Side-chain replacements in a minibinder modelled against a bacterial cytotoxin

The binder covered a surface of the cytotoxin made of several strands, the helices flanking them and the connecting loops, where nonpolar patches lay among charged side chains. The target may be a single domain of the full protein.

Target sequence: MRVVLARQVVDFVRRLPPEPKRRLRRALRDLAAQKGDLRALEPPLEGYCRLRVGGYRGVFSYAKRATIECIFAEQRSVVYELLLERVLDRLRSGQE

The starting binder had 75 residues, arranged as two helices joined by a long loop.

Starting sequence: MSLVERLYLAAVRGFLRFHRAALARQPPYNVEGFTDPEETAETRRYLRAEYRIQRAFYRLFDRLERLIRRERRRQ

In silico complex, binder last:
């Protein structure tokens, strides 16, 4: 598949020290083959997926023409951790 | 889910929609034929605007997280 990166993702990777920069570039290339630590997000965030690379996270989605769009990347996002907990809480409470 | 938790999820959805829309308005940066793009004045202008909005979301997330923590302590 083709991988397209948001400006924010490119800028984030560009500013990394050499070793994590190489790891993230490799992981983003591997995403084209749908390889890596990948997980689809639960409702209400269905349609988005996350890529995990050590302490880094990327959010991506599938688009037309066999394209993966990586829309956001950050190191250890509190957003991702709180999100995961809230999705699990909702599933346990039976709200969706 | 509490009201604060619902607001948090709505903010997360808005955050992801914002980044998806930002990608839709840019030239494609393709991983396979692509090295780091040259930084241009136009690219810096868009990044500055996008980061300003991202920081506003992070301030909102911090506030909602504190409220959620307070709710959990009362339980």

All structures and binding outcomes here were predicted by computation, and none came from an experiment. Each variant was built on and compared with the reference, the best design up to that point, which was initially the starting binder. Residues are the binder's unless marked as the target's.

Val31Pro in the loop, with Tyr51Phe in the second helix, gave a much poorer predicted binder. Proline kept valine's nonpolar contacts but, having no backbone NH, lost the hydrogen bond to target Val3. Phenylalanine lacked the hydroxyl that had bonded to target Asp11, and it made no lasting contact. Either loss could have contributed.

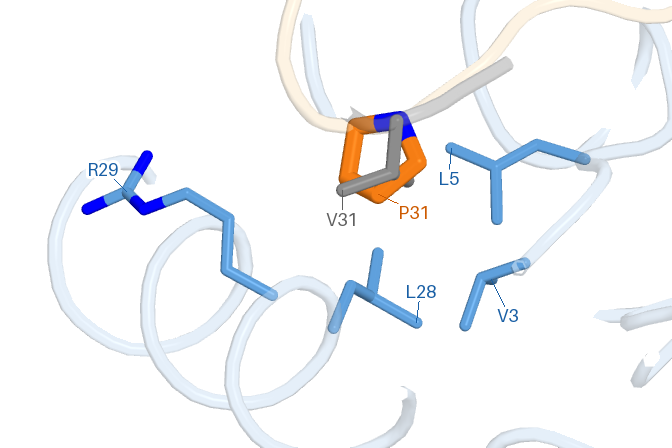
Val31Pro beside target Val3, Leu5, Leu28 and Arg29, with the old side chain gray, the new one orange and target residues blue. These views use one predicted model apiece and draw its polar contacts as dashes; only those that persist from model to model count as bonds in the text.

Leu23Phe with Val31Ala scored level with the reference. In the first helix, Phe23 retained leucine's contacts with target Ala6, Glu69 and Ile71 and also reached target Val4 and Leu5. Ala31 kept the backbone hydrogen bond but was too short to meet target Leu28 and Arg29. Gains and losses may have cancelled, and the pair was not kept.

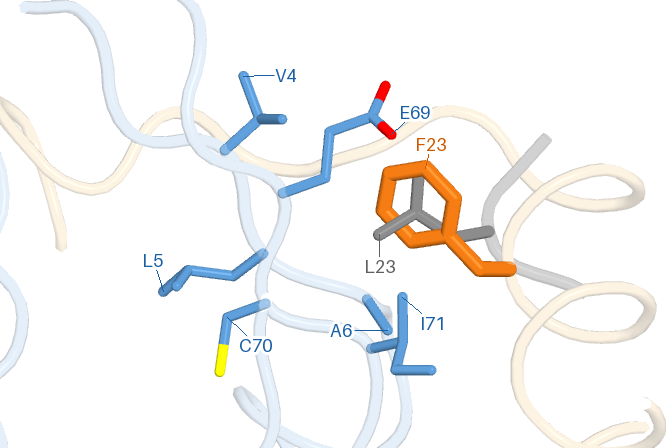
Leu23Phe among target Val4, Leu5, Ala6, Glu69 and Ile71.

Phe15His and Tyr29Trp together were disfavored by the calculation. His15, in the first helix, still lay against target Phe72, and Trp29, in the loop, preserved the backbone bond to target Leu5 and the contacts with target Arg7 and Val10. A more polar ring may have suited Phe72 less well, or the larger indole may have displaced the loop, where Gln26 lost its hold on target Leu5 and Ala6.

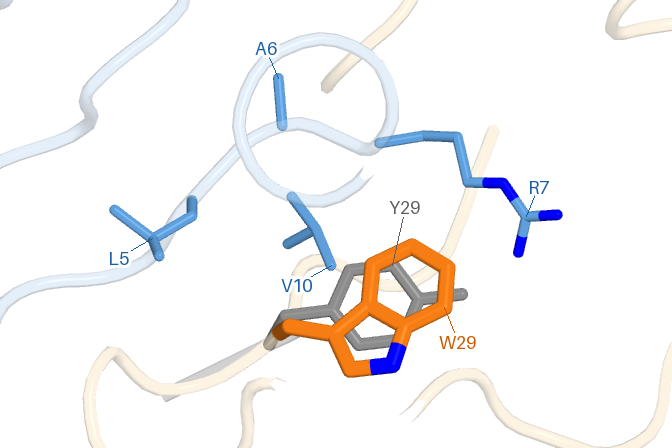
Tyr29Trp near target Leu5, Ala6, Arg7 and Val10.

With Pro37Leu and Tyr46Asp, predicted affinity was essentially unchanged. Pro37 in the loop had only grazed the target, whereas leucine rested on target Arg7, Val10 and Asp11. Asp46 in the second helix added a salt bridge to target Arg7. These additions brought no net benefit and were not retained.

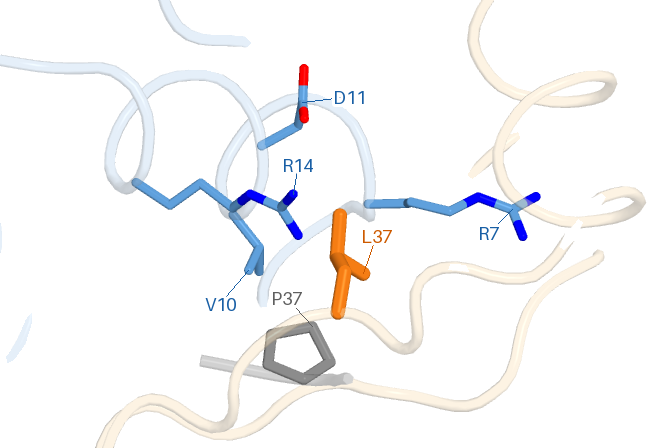
Pro37Leu next to target Arg7, Val10, Asp11 and Arg14.

Arg17Asp, in the first helix, scored below the reference. Arginine had scarcely reached target Tyr48, and aspartate formed hydrogen bonds to it. Elsewhere, however, Leu23 left target Ile71 and Gln26 left target Leu5 and Ala6, suggesting that the local gain came with a less favorable seating of the binder.

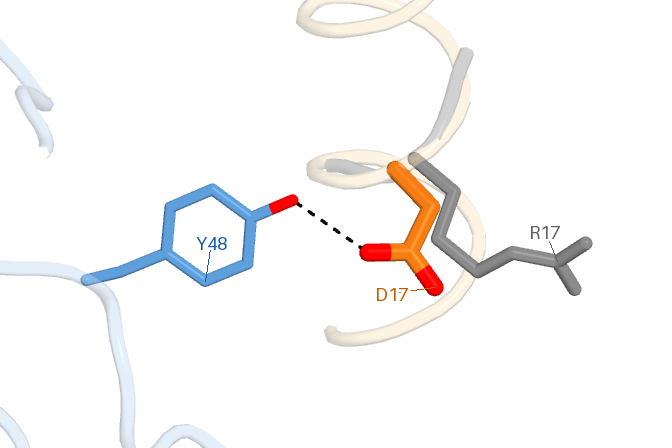
Arg17Asp beside target Tyr48.

The combination of Leu23Arg and Phe61Trp was strongly disfavored. The complex could not be modelled reliably, so the new contacts were unknown. Leu23 had sat against target Ala6, Glu69 and Ile71, and Phe61, in the second helix, against target Val79. A charge in the first, partly nonpolar site or extra bulk in the second might have been responsible.

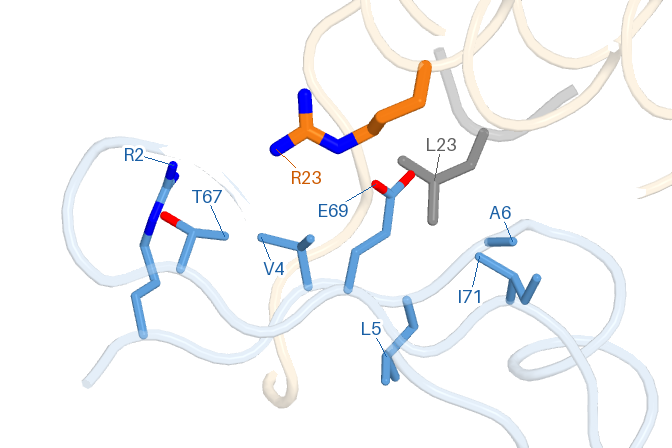
Leu23Arg near target Val4, Leu5, Ala6, Glu69 and Ile71.

Arg13Lys made little difference to predicted affinity. Arginine in the first helix had lain across target Pro44 and Leu45, and lysine kept only the Pro44 contact. The guanidinium group thus seemed dispensable, but the reference stood.

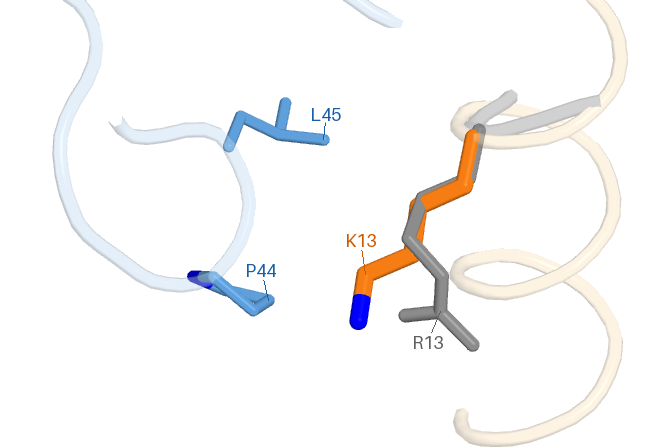
Arg13Lys beside target Pro44 and Leu45.

The loop replacement Phe34Trp scored about the same as the reference. Phenylalanine had touched target Val10, and the indole extended to target Leu5, Val13, Arg25 and Leu28 as well. Filling more of this patch earned no evident advantage, and Phe34 remained.

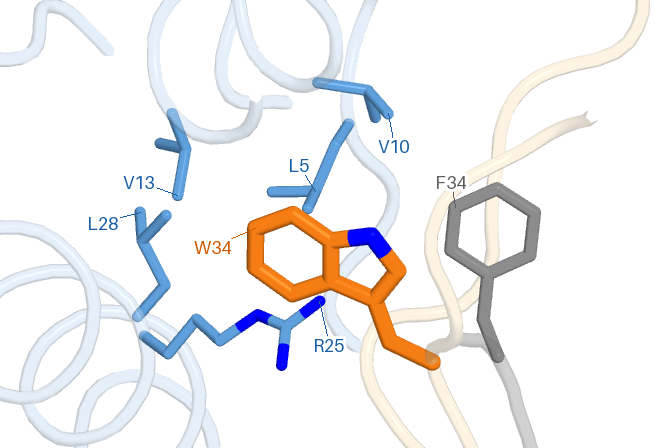
Phe34Trp among target Leu5, Val10, Val13, Arg25 and Leu28.

Predicted affinity was far lower with Gln26Arg. Glutamine in the loop had hydrogen-bonded to the backbone of target Leu5 and Arg7. Arginine lost these bonds and placed a positive charge beside target Arg7, which also lost its salt bridge to Glu50. Repulsion was a likely cause, since the glutamine bonds had disappeared without a net penalty in the Leu23Phe, Val31Ala variant.

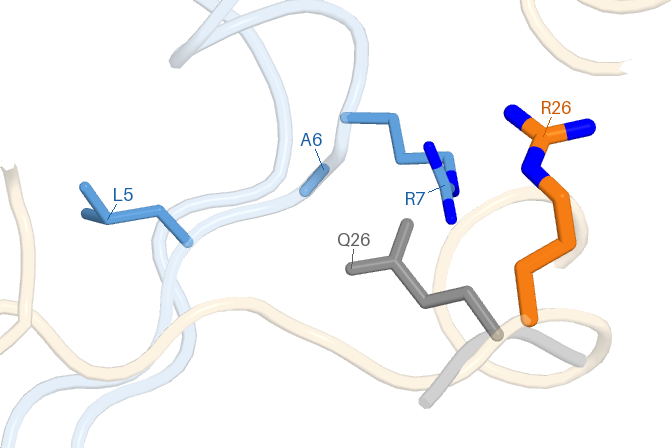
Gln26Arg near target Leu5, Ala6 and Arg7.

Arg13Tyr was a much poorer predicted binder. The ring met target Leu45 but not Pro44, while Leu23 lost contact with target Ile71 and Tyr51 no longer rested on target Asp11. Because lysine had been tolerated, the trouble probably lay in fitting a bulky, rigid ring against this target loop.

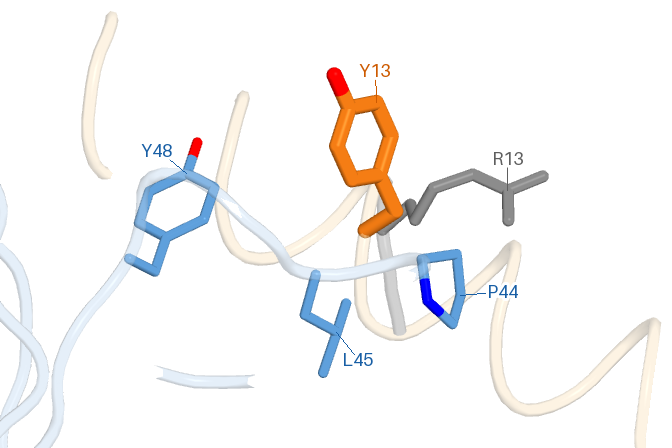
Arg13Tyr beside target Pro44, Leu45 and Tyr48.

Pro37Phe with Glu50Phe scored above the reference. Phe37 lay on target Arg7 and Val10, where proline had made almost no contact. In the second helix, Phe50 exchanged the salt bridge with target Arg7 for packing against target Gln8. That arginine found other partners, a salt bridge from Glu39 and a hydrogen bond from Tyr29, although Val31 lost its backbone bond to target Val3. Added aromatic packing with the charge still paired was a plausible explanation, but neither replacement could be credited alone. This variant became the reference.

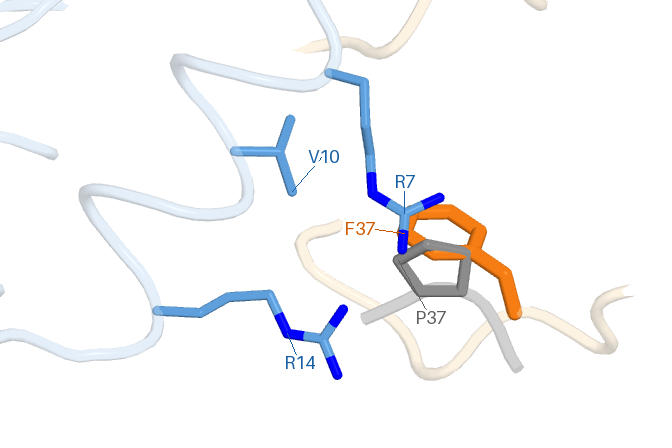
Pro37Phe near target Arg7, Val10 and Arg14.

Tyr58Asp was neither favored nor disfavored. In the new reference, this tyrosine of the second helix only brushed target Phe72 and Glu74, and aspartate was similarly marginal near target Arg76. The position appeared to contribute little, and the replacement was not adopted.

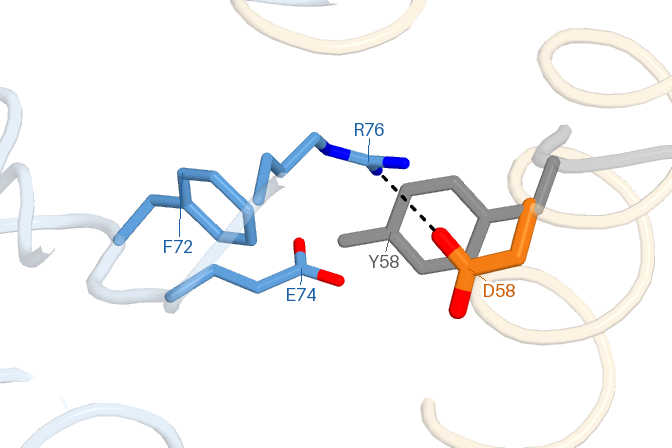
Tyr58Asp near target Phe72, Glu74 and Arg76.

Introducing His19Phe and Phe50Ser lowered predicted affinity sharply. His19, in the first helix, had nestled against target Gln8, Ile71 and Phe72, but phenylalanine only skimmed Ile71. The small Ser50 also failed to hold target Gln8. Both replacements removed packing from the same region, so their shares of the penalty could not be separated.

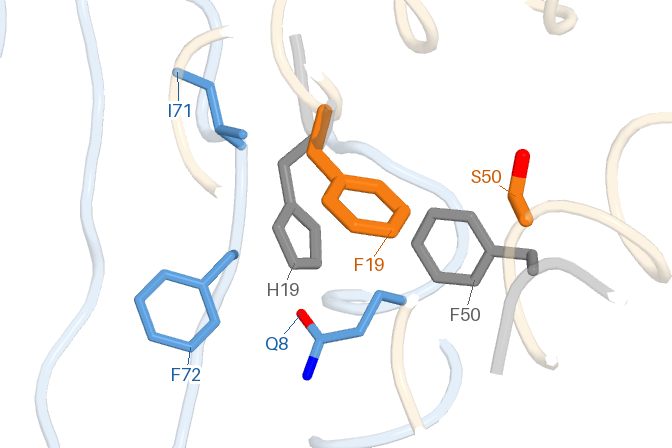
His19Phe and Phe50Ser around target Gln8, Ile71 and Phe72.

Leu16Gln fell far below the reference. No dependable model of the complex emerged. Leucine had projected from the first helix onto target Tyr48 and Val59, and a polar amide in this hydrophobic site would probably have shed water without finding hydrogen-bond partners.

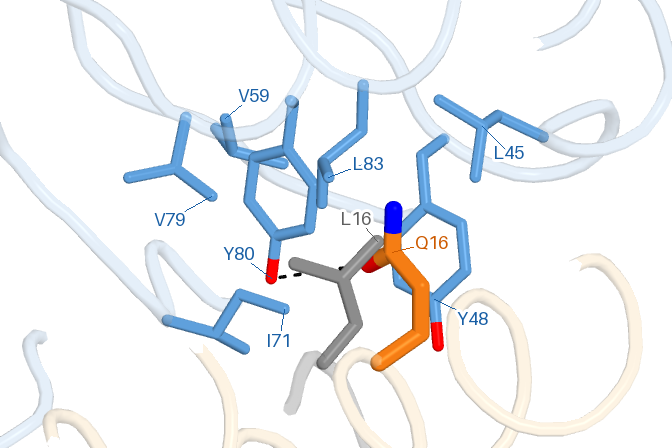
Leu16Gln among target Leu45, Tyr48, Val59, Ile71 and Tyr80.

Phe34Glu was a better predicted binder. In the reference, Phe34 had contacted target Leu5, Val10, Val13, Arg14 and Arg25, yet glutamate had no persistent partner, and Phe37 also came away from the target. Meanwhile Leu9 gained target Leu91, Leu23 regained target Ile71, and Glu32 formed a salt bridge with target Arg29. Contacts at position 34 did not explain the gain; a repositioned loop or a general attraction to this arginine-rich region may have helped. The variant was carried forward as the reference.

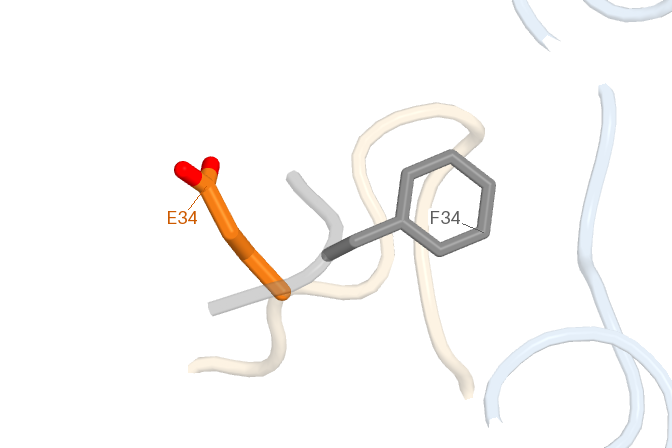
Phe34Glu, with no target residue near enough to be drawn.

The calculation strongly disfavored Phe15Leu combined with Tyr29Val. Leu15 still touched target Phe72, though without an aromatic ring. Val29 kept the backbone bond to target Leu5 and the contact with target Val10, but lost tyrosine's packing on target Leu5 and Arg7 and its hydrogen bond to the latter. Reduced coverage of Arg7 was a possible cause, although positions 15 and 29 had again changed together.

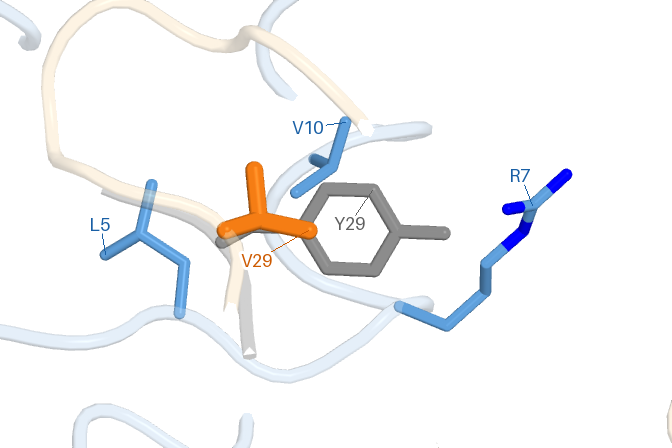
Tyr29Val beside target Leu5, Arg7 and Val10.

Leu16Phe left predicted affinity about where it had been. Leucine's steady partner in this reference was target Tyr48, and the ring added target Leu41, Leu45, Val59 and Phe72, while Arg13 lost target Leu45. Taken with the glutamine result, this suggested that hydrophobicity mattered more here than size. Leu16 was retained.

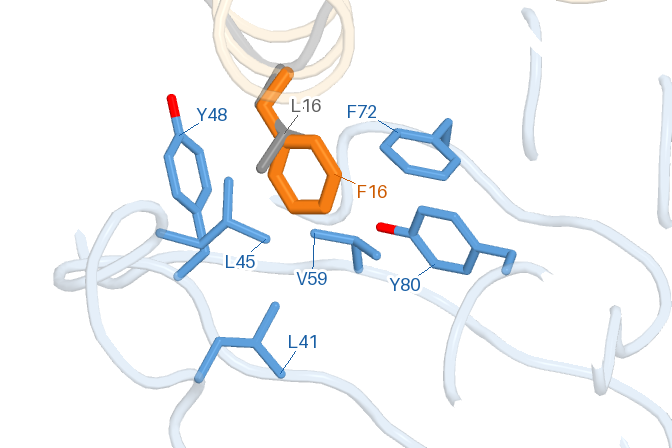
Leu16Phe among target Leu41, Leu45, Tyr48, Val59 and Phe72.

Arg13Val with Arg20Tyr, both in the first helix, scored on a par with the reference. Valine maintained the contacts with target Pro44 and Leu45, consistent with a need for aliphatic packing more than charge. Tyr20 kept arginine's contact with target Ile71 and traded target Tyr48 for Ala63. The reference did not change.

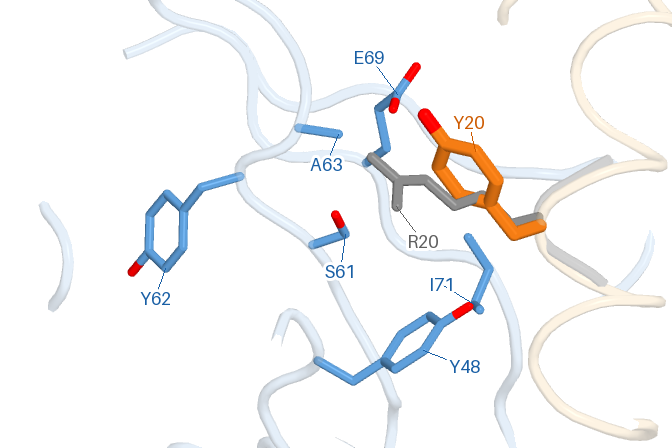
Arg20Tyr near target Tyr48, Ala63, Glu69 and Ile71.

The best design overall was the Phe34Glu variant, which also carried Pro37Phe and Glu50Phe. It was a better predicted binder than the starting design, and its interface was modelled with confidence.

Final sequence: MSLVERLYLAAVRGFLRFHRAALARQPPYNVEGETDFEETAETRRYLRAFYRIQRAFYRLFDRLERLIRRERRRQ

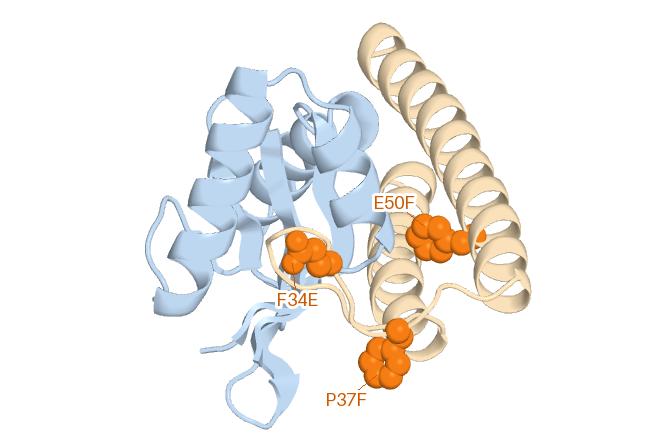
The final complex, with the target pale blue, the binder pale orange and side chains differing from the start as orange spheres.

Along the first helix, the predictions favored a hydrophobic residue, leucine or phenylalanine, at position 16 against target Tyr48, and a non-aromatic side chain at position 13 that could rest on target Pro44. Leu9 and Val12 extended this nonpolar face. Phe15, His19 and Leu23 covered target Phe72, Ile71 and Ala6 and appeared worth keeping, although they were varied only in pairs with other positions, and phenylalanine was tolerated at 23.

Around target Arg7, Gln8 and Asp11, the predictions favored neutral Gln26, Tyr29 with its backbone bond to target Leu5, an acidic partner for the arginine such as Glu39, and Tyr51 with its hydroxyl. Phenylalanines at 37 and 50 were favored as a pair, and glutamate was then preferred to phenylalanine at 34. The clearest things to avoid were a polar residue at 16, a positive charge at 26, tyrosine at 13 and aspartate at 17, with proline at 31 and arginine at 23 suspect on paired evidence. Enlarging a side chain to touch more of the target, as at 16 and 34, was not enough to raise predicted affinity.